Client: The target is a DUF7668 domain-containing protein from Bacillales: MKEKDEILALLIPLVEDLVSGKLELIKETGRSGPYTVEELKEQLDDYGGTLTASPEIDYKNLDLYEIDDEPEWVMEYELWVDGEKSDLTLTCTVRLTDQEKSIAIDSIHVL

The starting nanobody, numbered sequentially along its chain, is: QVQLQESGGGLVQPGGSLRLSCAASGFISDRDIMSWVRQAPGEGREWVSSIFVGIGATFYAKSVKGRFTIARDNVKNTLYLLMDSLKSDDTAVYYCAKYEDLGSSYEVSWGQGTQVTVSS

Predicted complex (target, then binder):
Amino acid sequence: MKEKDEILALLIPLVEDLVSGKLELIKETGRSGPYTVEELKEQLDDYGGTLTASPEIDYKNLDLYEIDDEPEWVMEYELWVDGEKSDLTLTCTVRLTDQEKSIAIDSIHVL
Amino acid sequence: QVQLQESGGGLVQPGGSLRLSCAASGFISDRDIMSWVRQAPGEGREWVSSIFVGIGATFYAKSVKGRFTIARDNVKNTLYLLMDSLKSDDTAVYYCAKYEDLGSSYEVSWGQGTQVTVSS
């Protein structure tokens, strides 16, 4: 799907910033959703372990859900922890319009 | 270091429009993020809008969505904020910022700011 490629282009930088611990950058660029930096850190810390890089091919395993015929999608992606794919799930809302192509975190937790 | 120079601020009535510019001197990488951030008197900084230089993704704060448009001119190396339907709550100093990806960290460059005053 075309939308999946565009969503991946937004998701991959967000995951890379999470893995690198750039939570303030995520907030300062509008990707943190309703959370403060401390709240995001707590969601990650509550799981334990250390986020690690996702293999490129693994990004094809994300789940996408369309919202109300709006140009909005909810995506779910299982993050990698200590070098292994985990059940710690990043849930995001994505908007894809001519004027806006954006991603924001809804939650980071075990579903 | 990249230097950022904002311009285009001014006094405008509610419902009016302004275009802010941020001229960058120096290299802008496809991995960079550029933002508009504003600060009203006596308040903290409030993120307004961002653009991811490489992929062209654009993001807006809820308070400005549908009224403001972020854009970049690659040839002029200039970031714009097109502001429509201005309200008194939009009164602030508007800063241009560039976030440079350094791998495990990042670096921020700030402009000097330009004043926008919305007053009847």
């Amino acid at each position: 799907m075309k939308e999946k490629d565009e969503i991946l282009a937004l998701l991959i930088p967000l995951v890379e910033d999470l893995v690198s611990g750039k939570l303030e950058l995520i907030k300062e660029t509008g990707r943190s959703g309703p959370y403060t930096v401390e709240e995001l850190k707590e969601q990650l810390d509550d799981y334990g372990g250390t986020l690690t890089a996702s293999p490129e091919i693994d990004y094809k395993n994300l789940d996408l859900y369309e919202i109300d015929d709006e140009p909005e999608w909810v995506m779910e992606y299982e993050l990698w922890v200590d070098g292994e794919k985990s059940d710690l799930t990043l849930t995001c809302t994505v908007r894809l319009t001519d004027q806006e192509k954006s991603i924001a975190i809804d939650s980071i937790h075990v579903l | 270091q990249v230097q950022l120079q904002e311009s285009g601020g001014g006094l405008v009535q509610p419902g009016g429009s302004l275009r802010l510019s941020c001229a960058a001197s120096g290299f802008i990488s496809d991995r960079d993020i550029m933002s508009w951030v504003r600060q009203a008197p006596g308040e903290g900084r409030e993120w307004v809008s961002s653009i991811f230089v490489g992929i062209g993704a654009t993001f807006y704060a809820k308070s400005v969505k549908g009224r403001f448009t972020i854009a970049r001119d690659n040839v002029k190396n200039t970031l714009y904020l097109l502001m429509d339907s201005l309200k008194s709550d939009d009164t602030a100093v508007y800063y241009c910022a560039k976030y440079e990806d350094l791998g495990s960290s990042y670096e921020v460059s700030w402009g000097q700011g330009t004043q926008v005053t919305v007053s009847s």

Consultant: All structures and outcomes here are computed from models of the binding interface, not measured.

Client: In the binder's CDR2, A57 only grazes target L10 and K101. Is the predicted effect of A57G on affinity positive, negative or null?

Consultant: Strongly positive in the prediction, so A57G is carried forward. G57 still makes little contact, but binder I55 now packs against target A9, and binder T58 and Y60 gain hydrogen bonds to the target backbone at K101 and Q99, respectively. Glycine's small size or backbone freedom probably lets its neighbours settle closer.

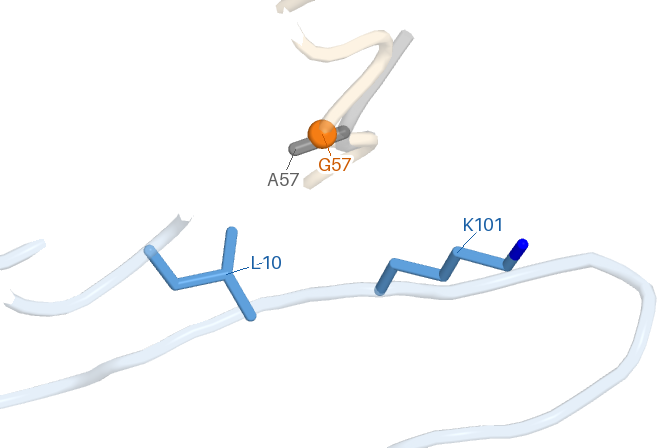
A57G beside target L10 and K101, with the old side chain gray, the new one orange and target residues blue. The close-ups each come from a single predicted structure, whose polar contacts are dashed; the description keeps to bonds found in a majority of the models.

Client: D101, in the binder's CDR3, forms a salt bridge with target K22. Does D101Y hurt binding?

Consultant: Yes, predicted binding falls far below the best design so far. The variant cannot be placed reliably on the target. It may give up the salt bridge without seating the ring in this version of the loop.

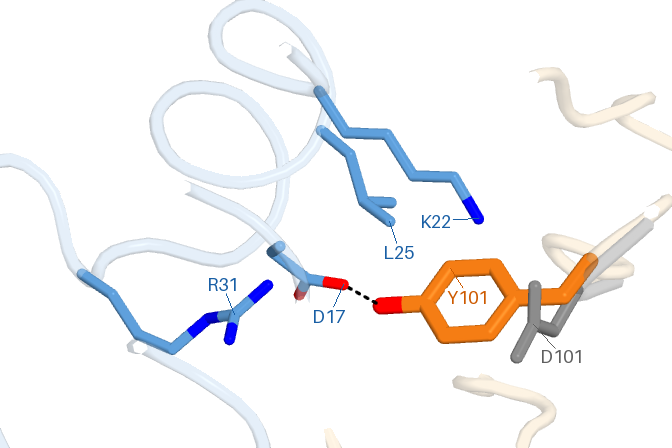
D101Y with target D17, K22, L25 and R31.

Client: Binder S104, also in CDR3, brushes target S20 and K22. Does S104D weaken or strengthen binding?

Consultant: Neither; predicted binding is about steady, and S104 stays. The aspartate remains just as peripheral and forms no salt bridge with target K22. A nearby opposite charge apparently isn't enough.

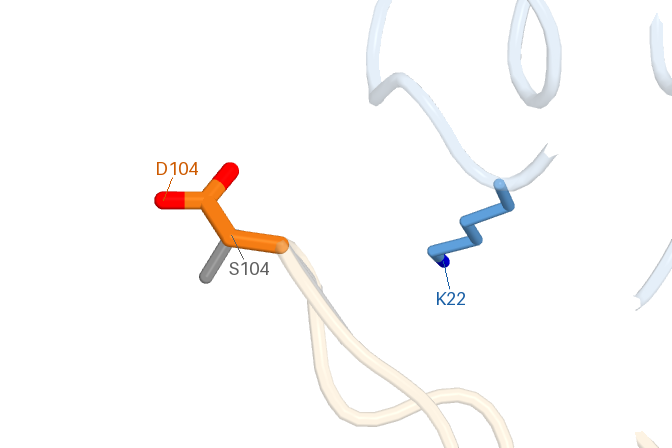
S104D with target K22.

Client: F59 in the binder's CDR2 rests against target L10, R31, S102 and I103. Could F59W give a tighter hold?

Consultant: No, a much looser hold is predicted. W59 keeps target R31 and S102, adds T29 and G30, and hydrogen-bonds to the T29 backbone, but leaves L10 and I103. Binder F52 shifts from target R31 to L10, and binder T58 and Y60 lose their recently gained hydrogen bonds. The larger ring seems to displace its neighbours.

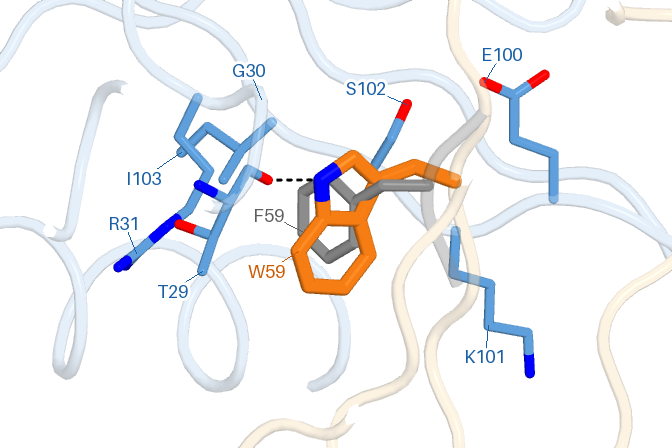
F59W with target T29 to R31 and E100 to I103.

Client: Binder I55 in CDR2 contacts target A9 and L10. In CDR3, D101 pairs with target K22, and the G103 backbone hydrogen-bonds to that lysine. How does I55V/D101Y/G103P rank against the best design so far?

Consultant: The variant is predicted to bind more strongly, and all three substitutions are kept. Y101 hydrogen-bonds to target D17 and lies against D17, K22 and L25. V55 keeps only target A9, P103 makes no lasting contact, and binder F59 loses target L10. Since D101Y alone fares badly, context matters. Proline may shape the loop to seat the tyrosine, though its role isn't separated from valine's.

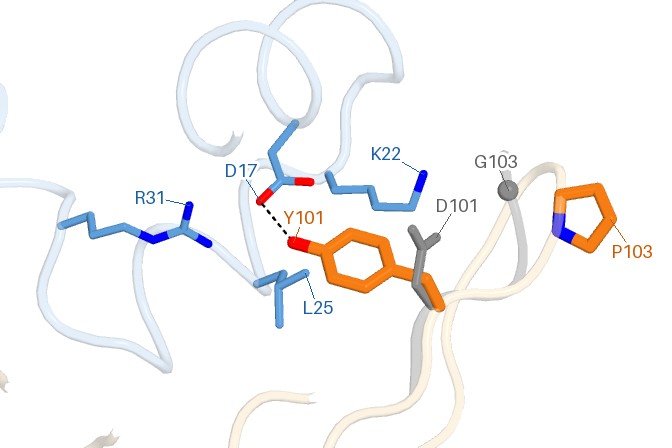
D101Y/G103P with target D17, K22, L25 and R31.

Client: Y106 in the binder's CDR3 leans on target K22 and L25 and hydrogen-bonds to E28. Is Y106R a help, a hindrance or neither?

Consultant: A major hindrance to predicted binding, with no dependable placement. Arginine could in principle pair with target E28, but it probably replaces the ring's packing poorly and brings positive charge near target K22.

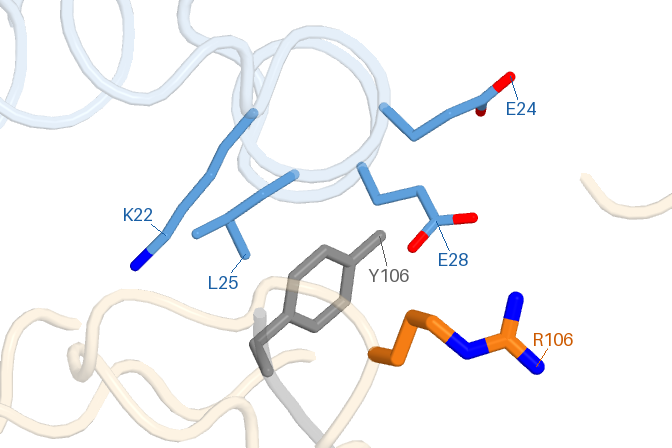
Y106R with target K22, E24, L25 and E28.

Client: Binder G57 has only glancing contact with target L10 and K101. Is the effect of G57I positive, negative or null?

Consultant: Sharply negative for computed affinity, and the complex is uncertain. A branched side chain likely obstructs the close CDR2 approach that glycine allows.

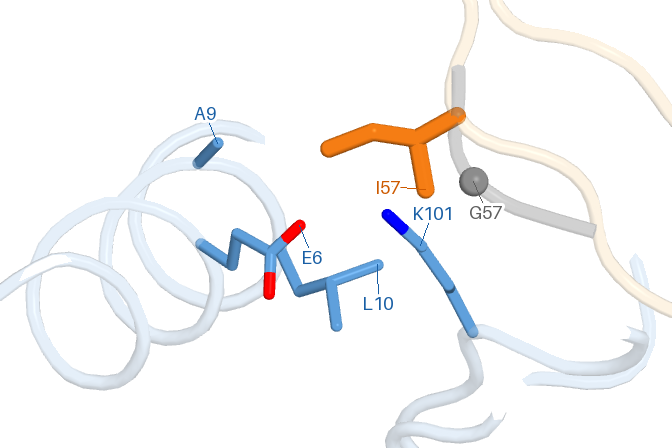
G57I with target E6, A9, L10 and K101.

Client: Binder G56 in CDR2 skims target K101, binder F59 contacts target R31, S102 and I103, and binder Y106 engages target K22, L25 and E28. Does G56S/F59I/Y106F hurt binding?

Consultant: Yes, it is predicted to hurt badly, and no trustworthy arrangement emerges. Losing glycine's flexibility, the ring at 59 or the hydroxyl at 106 could each contribute, but this variant cannot separate them.

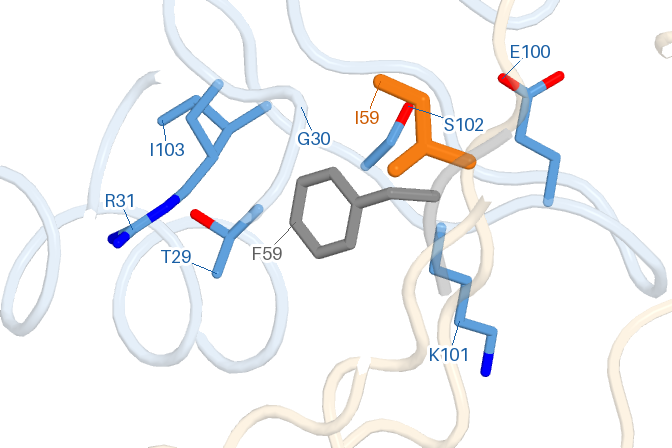
F59I with target T29 to R31 and E100 to I103.

Client: Does Y106F alone, removing the hydroxyl from the binder ring that meets target K22, L25 and E28, weaken or strengthen binding?

Consultant: It weakens predicted binding, though less than the triple substitution does. F106 packs against target E24 and L25, losing both the K22 contact and the E28 hydrogen bond. The hydroxyl seems to help anchor the ring, so Y106 stays.

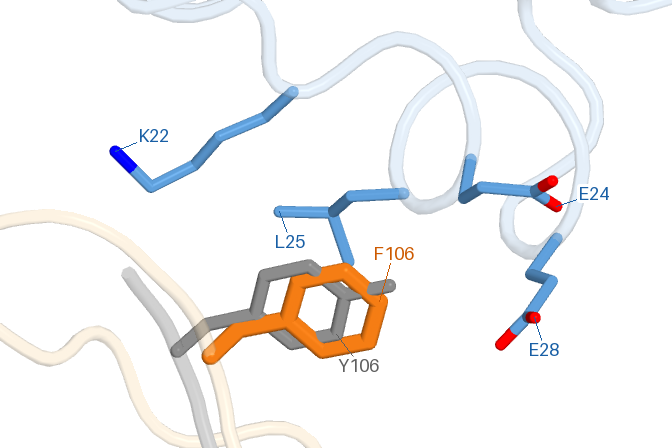
Y106F with target K22, E24, L25 and E28.

Client: In the binder's CDR2, S50 touches target T29, and T58 hydrogen-bonds to the target backbone at Q99 and K101. L102 in CDR3 hardly reaches target K22. Could S50H/T58Q/L102D tighten the hold?

Consultant: No, the modelled hold is far looser, with no clear binding position. Disturbing threonine's short-reach hydrogen bonds or reshaping CDR3 could be responsible, but no single substitution can be blamed.

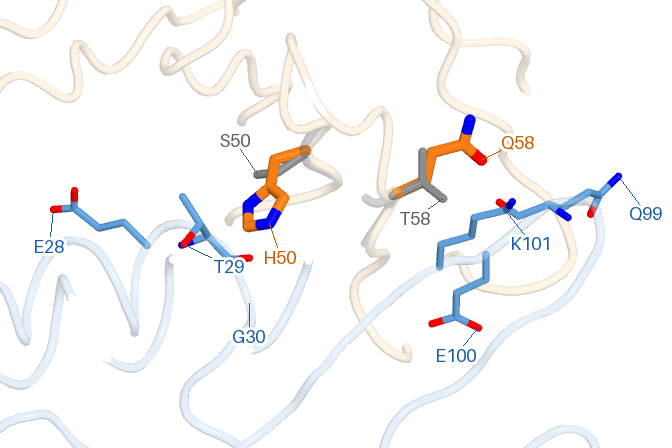
S50H/T58Q laid onto the earlier design's pose, with target E28 to G30 and Q99 to K101.

Client: Binder F52 in CDR2 sits against target T29 and R31, while binder Y101 and Y106 together cover target D17, K22, L25 and E28. Which binds more strongly, F52N/Y101R/Y106K or the best design so far?

Consultant: The best design so far, by a wide predicted margin. The variant's contacts can't be assigned reliably. Removing three aromatic rings probably costs too much packing, even with acidic target residues near the new positive charges.

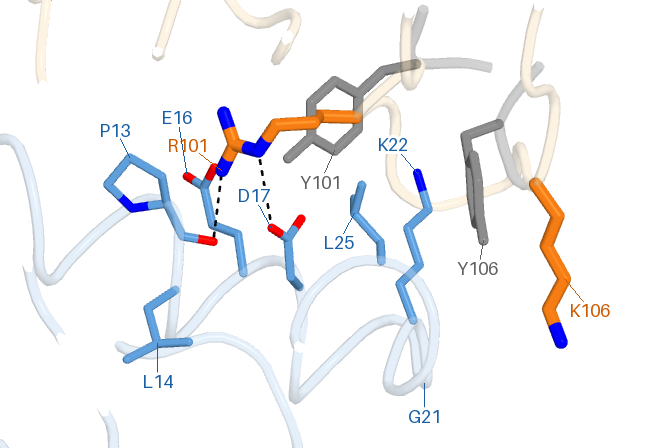
Y101R/Y106K with target residues including E16, D17, K22 and L25.

Client: Binder Y101 lies along target D17, K22 and L25 and hydrogen-bonds to D17. What is your verdict on Y101F?

Consultant: A large hindrance in the prediction, leaving the docking uncertain. Only the hydroxyl is removed, which suggests that its bond to target D17 is important for positioning CDR3.

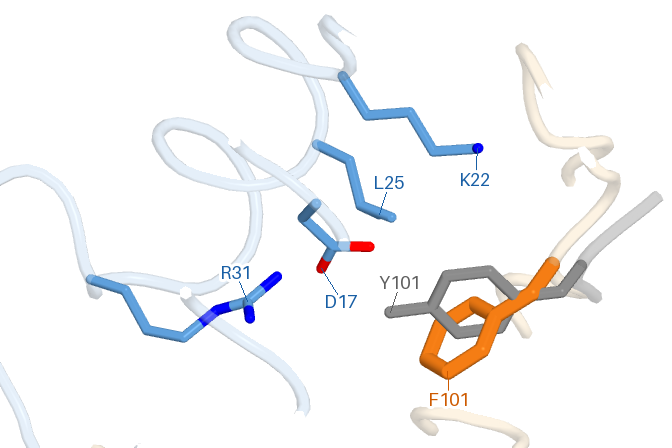
Y101F laid onto the earlier design's pose, with target D17, K22, L25 and R31.

Client: Binder V55 rests on target A9. Is V55E positive, negative or null for affinity?

Consultant: Essentially null, as computed, so V55 stays. E55 only brushes target A9, and binder F52 loses its contact with target T29. Position 55 probably lies at the rim, where a charge can remain in water.

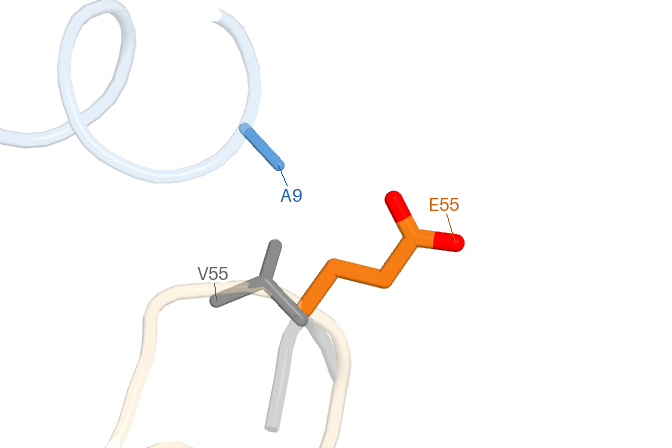
V55E with target A9.

Client: Binder I33 in CDR1 contacts target L25 and T29, binder S50 also meets T29, and binder F59 covers target R31, S102 and I103. Does I33R/S50Y/F59W hurt binding?

Consultant: Yes, predicted binding suffers greatly, and no convincing complex results. Three larger side chains may crowd the surface around target T29. F59W is already unfavourable alone in an earlier design, but each substitution's share here is unknown.

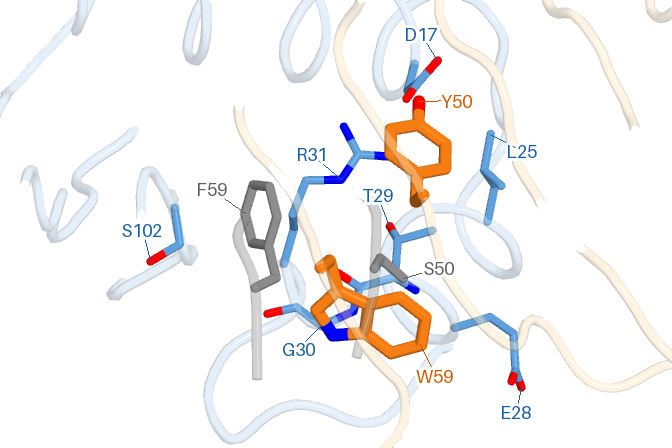
S50Y/F59W with target residues including L25, E28 to R31 and S102.

Client: Binder S50 touches target T29, binder T58 bonds to the backbone of target Q99 and K101, and S105 in CDR3 grazes target K22. Does S50H/T58Y/S105W weaken or strengthen binding?

Consultant: It weakens modelled binding despite new contacts. H50 hydrogen-bonds to the backbone of target E28, W105 packs against target G21 and K22, and Y58 lies along target Q99 to K101. Binder Y99 and Y106 gain contacts too.

However, position 58 keeps only its backbone-to-backbone hydrogen bond, binder I33 loses target L25, and binder F52 and framework W47 lose target T29. Those losses appear to outweigh the gains.

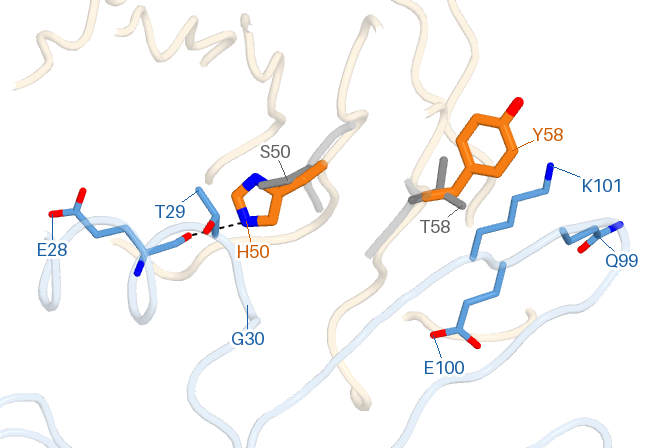
S50H/T58Y with target E28 to G30 and Q99 to K101.

Client: Since binder G57 scarcely contacts target L10 and K101, could G57W give a tighter hold?

Consultant: No, a far looser hold is expected, with no well-defined fit. As with isoleucine, the likely problem is bulk: sparse contact need not mean spare room.

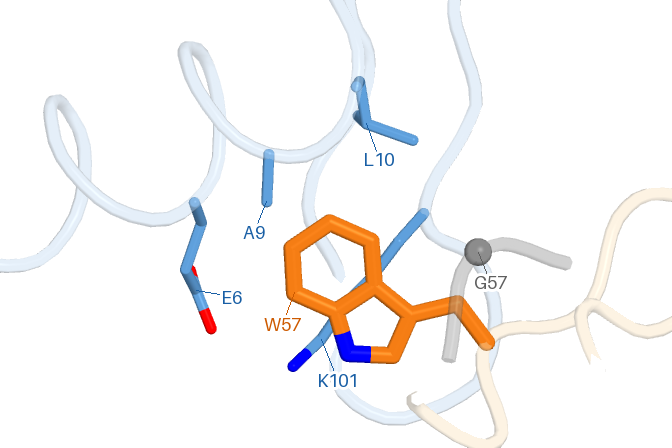
G57W with target E6, A9, L10 and K101.

Client: Binder L102 makes only marginal contact with target K22. How does L102I rank against the best design so far?

Consultant: The best design so far is predicted to bind much more strongly, and the variant's placement is unresolved. The contacts don't explain this. Branching closer to the backbone might alter CDR3's shape, but that is conjecture.

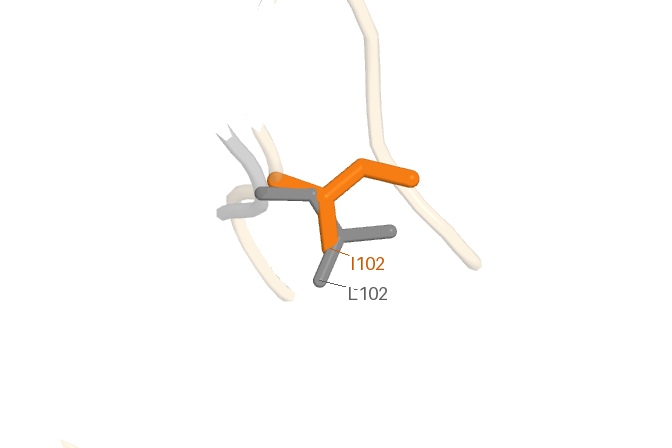
L102I, with no target residue close enough to be drawn.

Client: Y99 in the binder's CDR3 presses against target L25 and E28. Is Y99N a help, a hindrance or neither?

Consultant: A severe hindrance to predicted binding, without a reliable bound structure. Asparagine is probably too short and polar to replace the ring against this target helix.

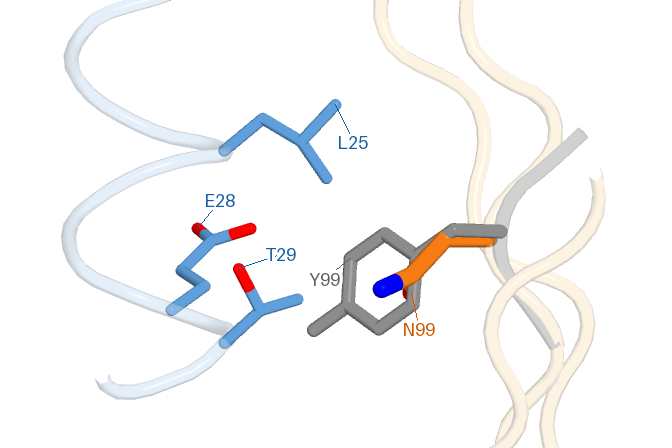
Y99N laid onto the earlier design's pose, with target L25, E28 and T29.

Client: G57A restores the binder's original alanine where glycine skims target L10 and K101. Is the effect positive, negative or null?

Consultant: Strongly negative for predicted affinity, and the binding geometry becomes uncertain. Alanine, isoleucine and tryptophan all fare poorly, suggesting that this position needs glycine's backbone freedom or lacks room even for a methyl group.

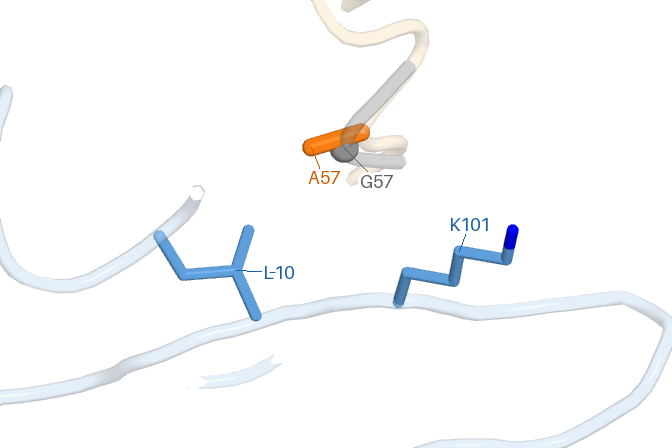
G57A with target L10 and K101.

Client: Which design is best overall?

Consultant: The one carrying I55V/A57G/D101Y/G103P. It is predicted to bind far better than the start, with a confidently modelled interface. Its sequence is: QVQLQESGGGLVQPGGSLRLSCAASGFISDRDIMSWVRQAPGEGREWVSSIFVGVGGTFYAKSVKGRFTIARDNVKNTLYLLMDSLKSDDTAVYYCAKYEYLPSSYEVSWGQGTQVTVSS

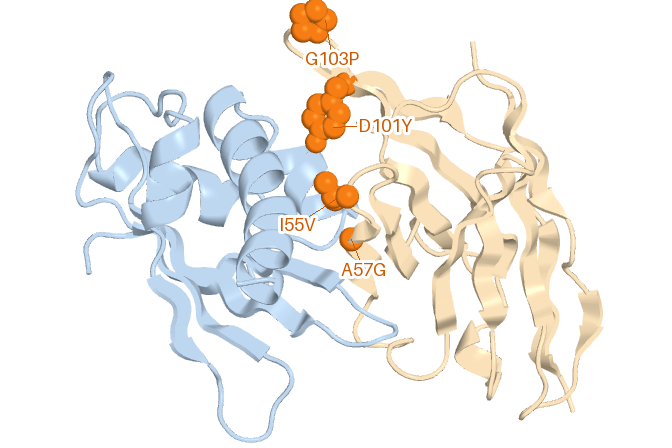
The final complex, with the target pale blue, the binder pale orange and side chains that differ from the start as orange spheres.

Client: What does this target want from a binder?

Consultant: The predictions favour tyrosines at binder positions 99, 101 and 106, gathered around target L25. Binder Y101 and Y106 also hydrogen-bond to target D17 and E28, respectively, and phenylalanine falls short at both. Y101 is favoured in the company of V55 and P103, but not as a lone substitution.

In the binder's CDR2, they favour glycine at 57, threonine at 58 to bond with the target backbone at Q99 and K101, and phenylalanine at 59 against target R31, S102 and I103. Binder I33, W47, S50 and F52 surround target T29, while framework Y60 and K65 engage target E100, though no variant isolates their contributions.

They disfavour any tested side chain at binder position 57, tryptophan at 59, charged or small polar replacements for the CDR3 rings, and even isoleucine for L102. Acidic residues at binder positions 55 and 104 are tolerated without benefit. Overall, the predictions favour loops that seat their rings and hydrogen bonds precisely over larger side chains that add contacts at their neighbours' expense.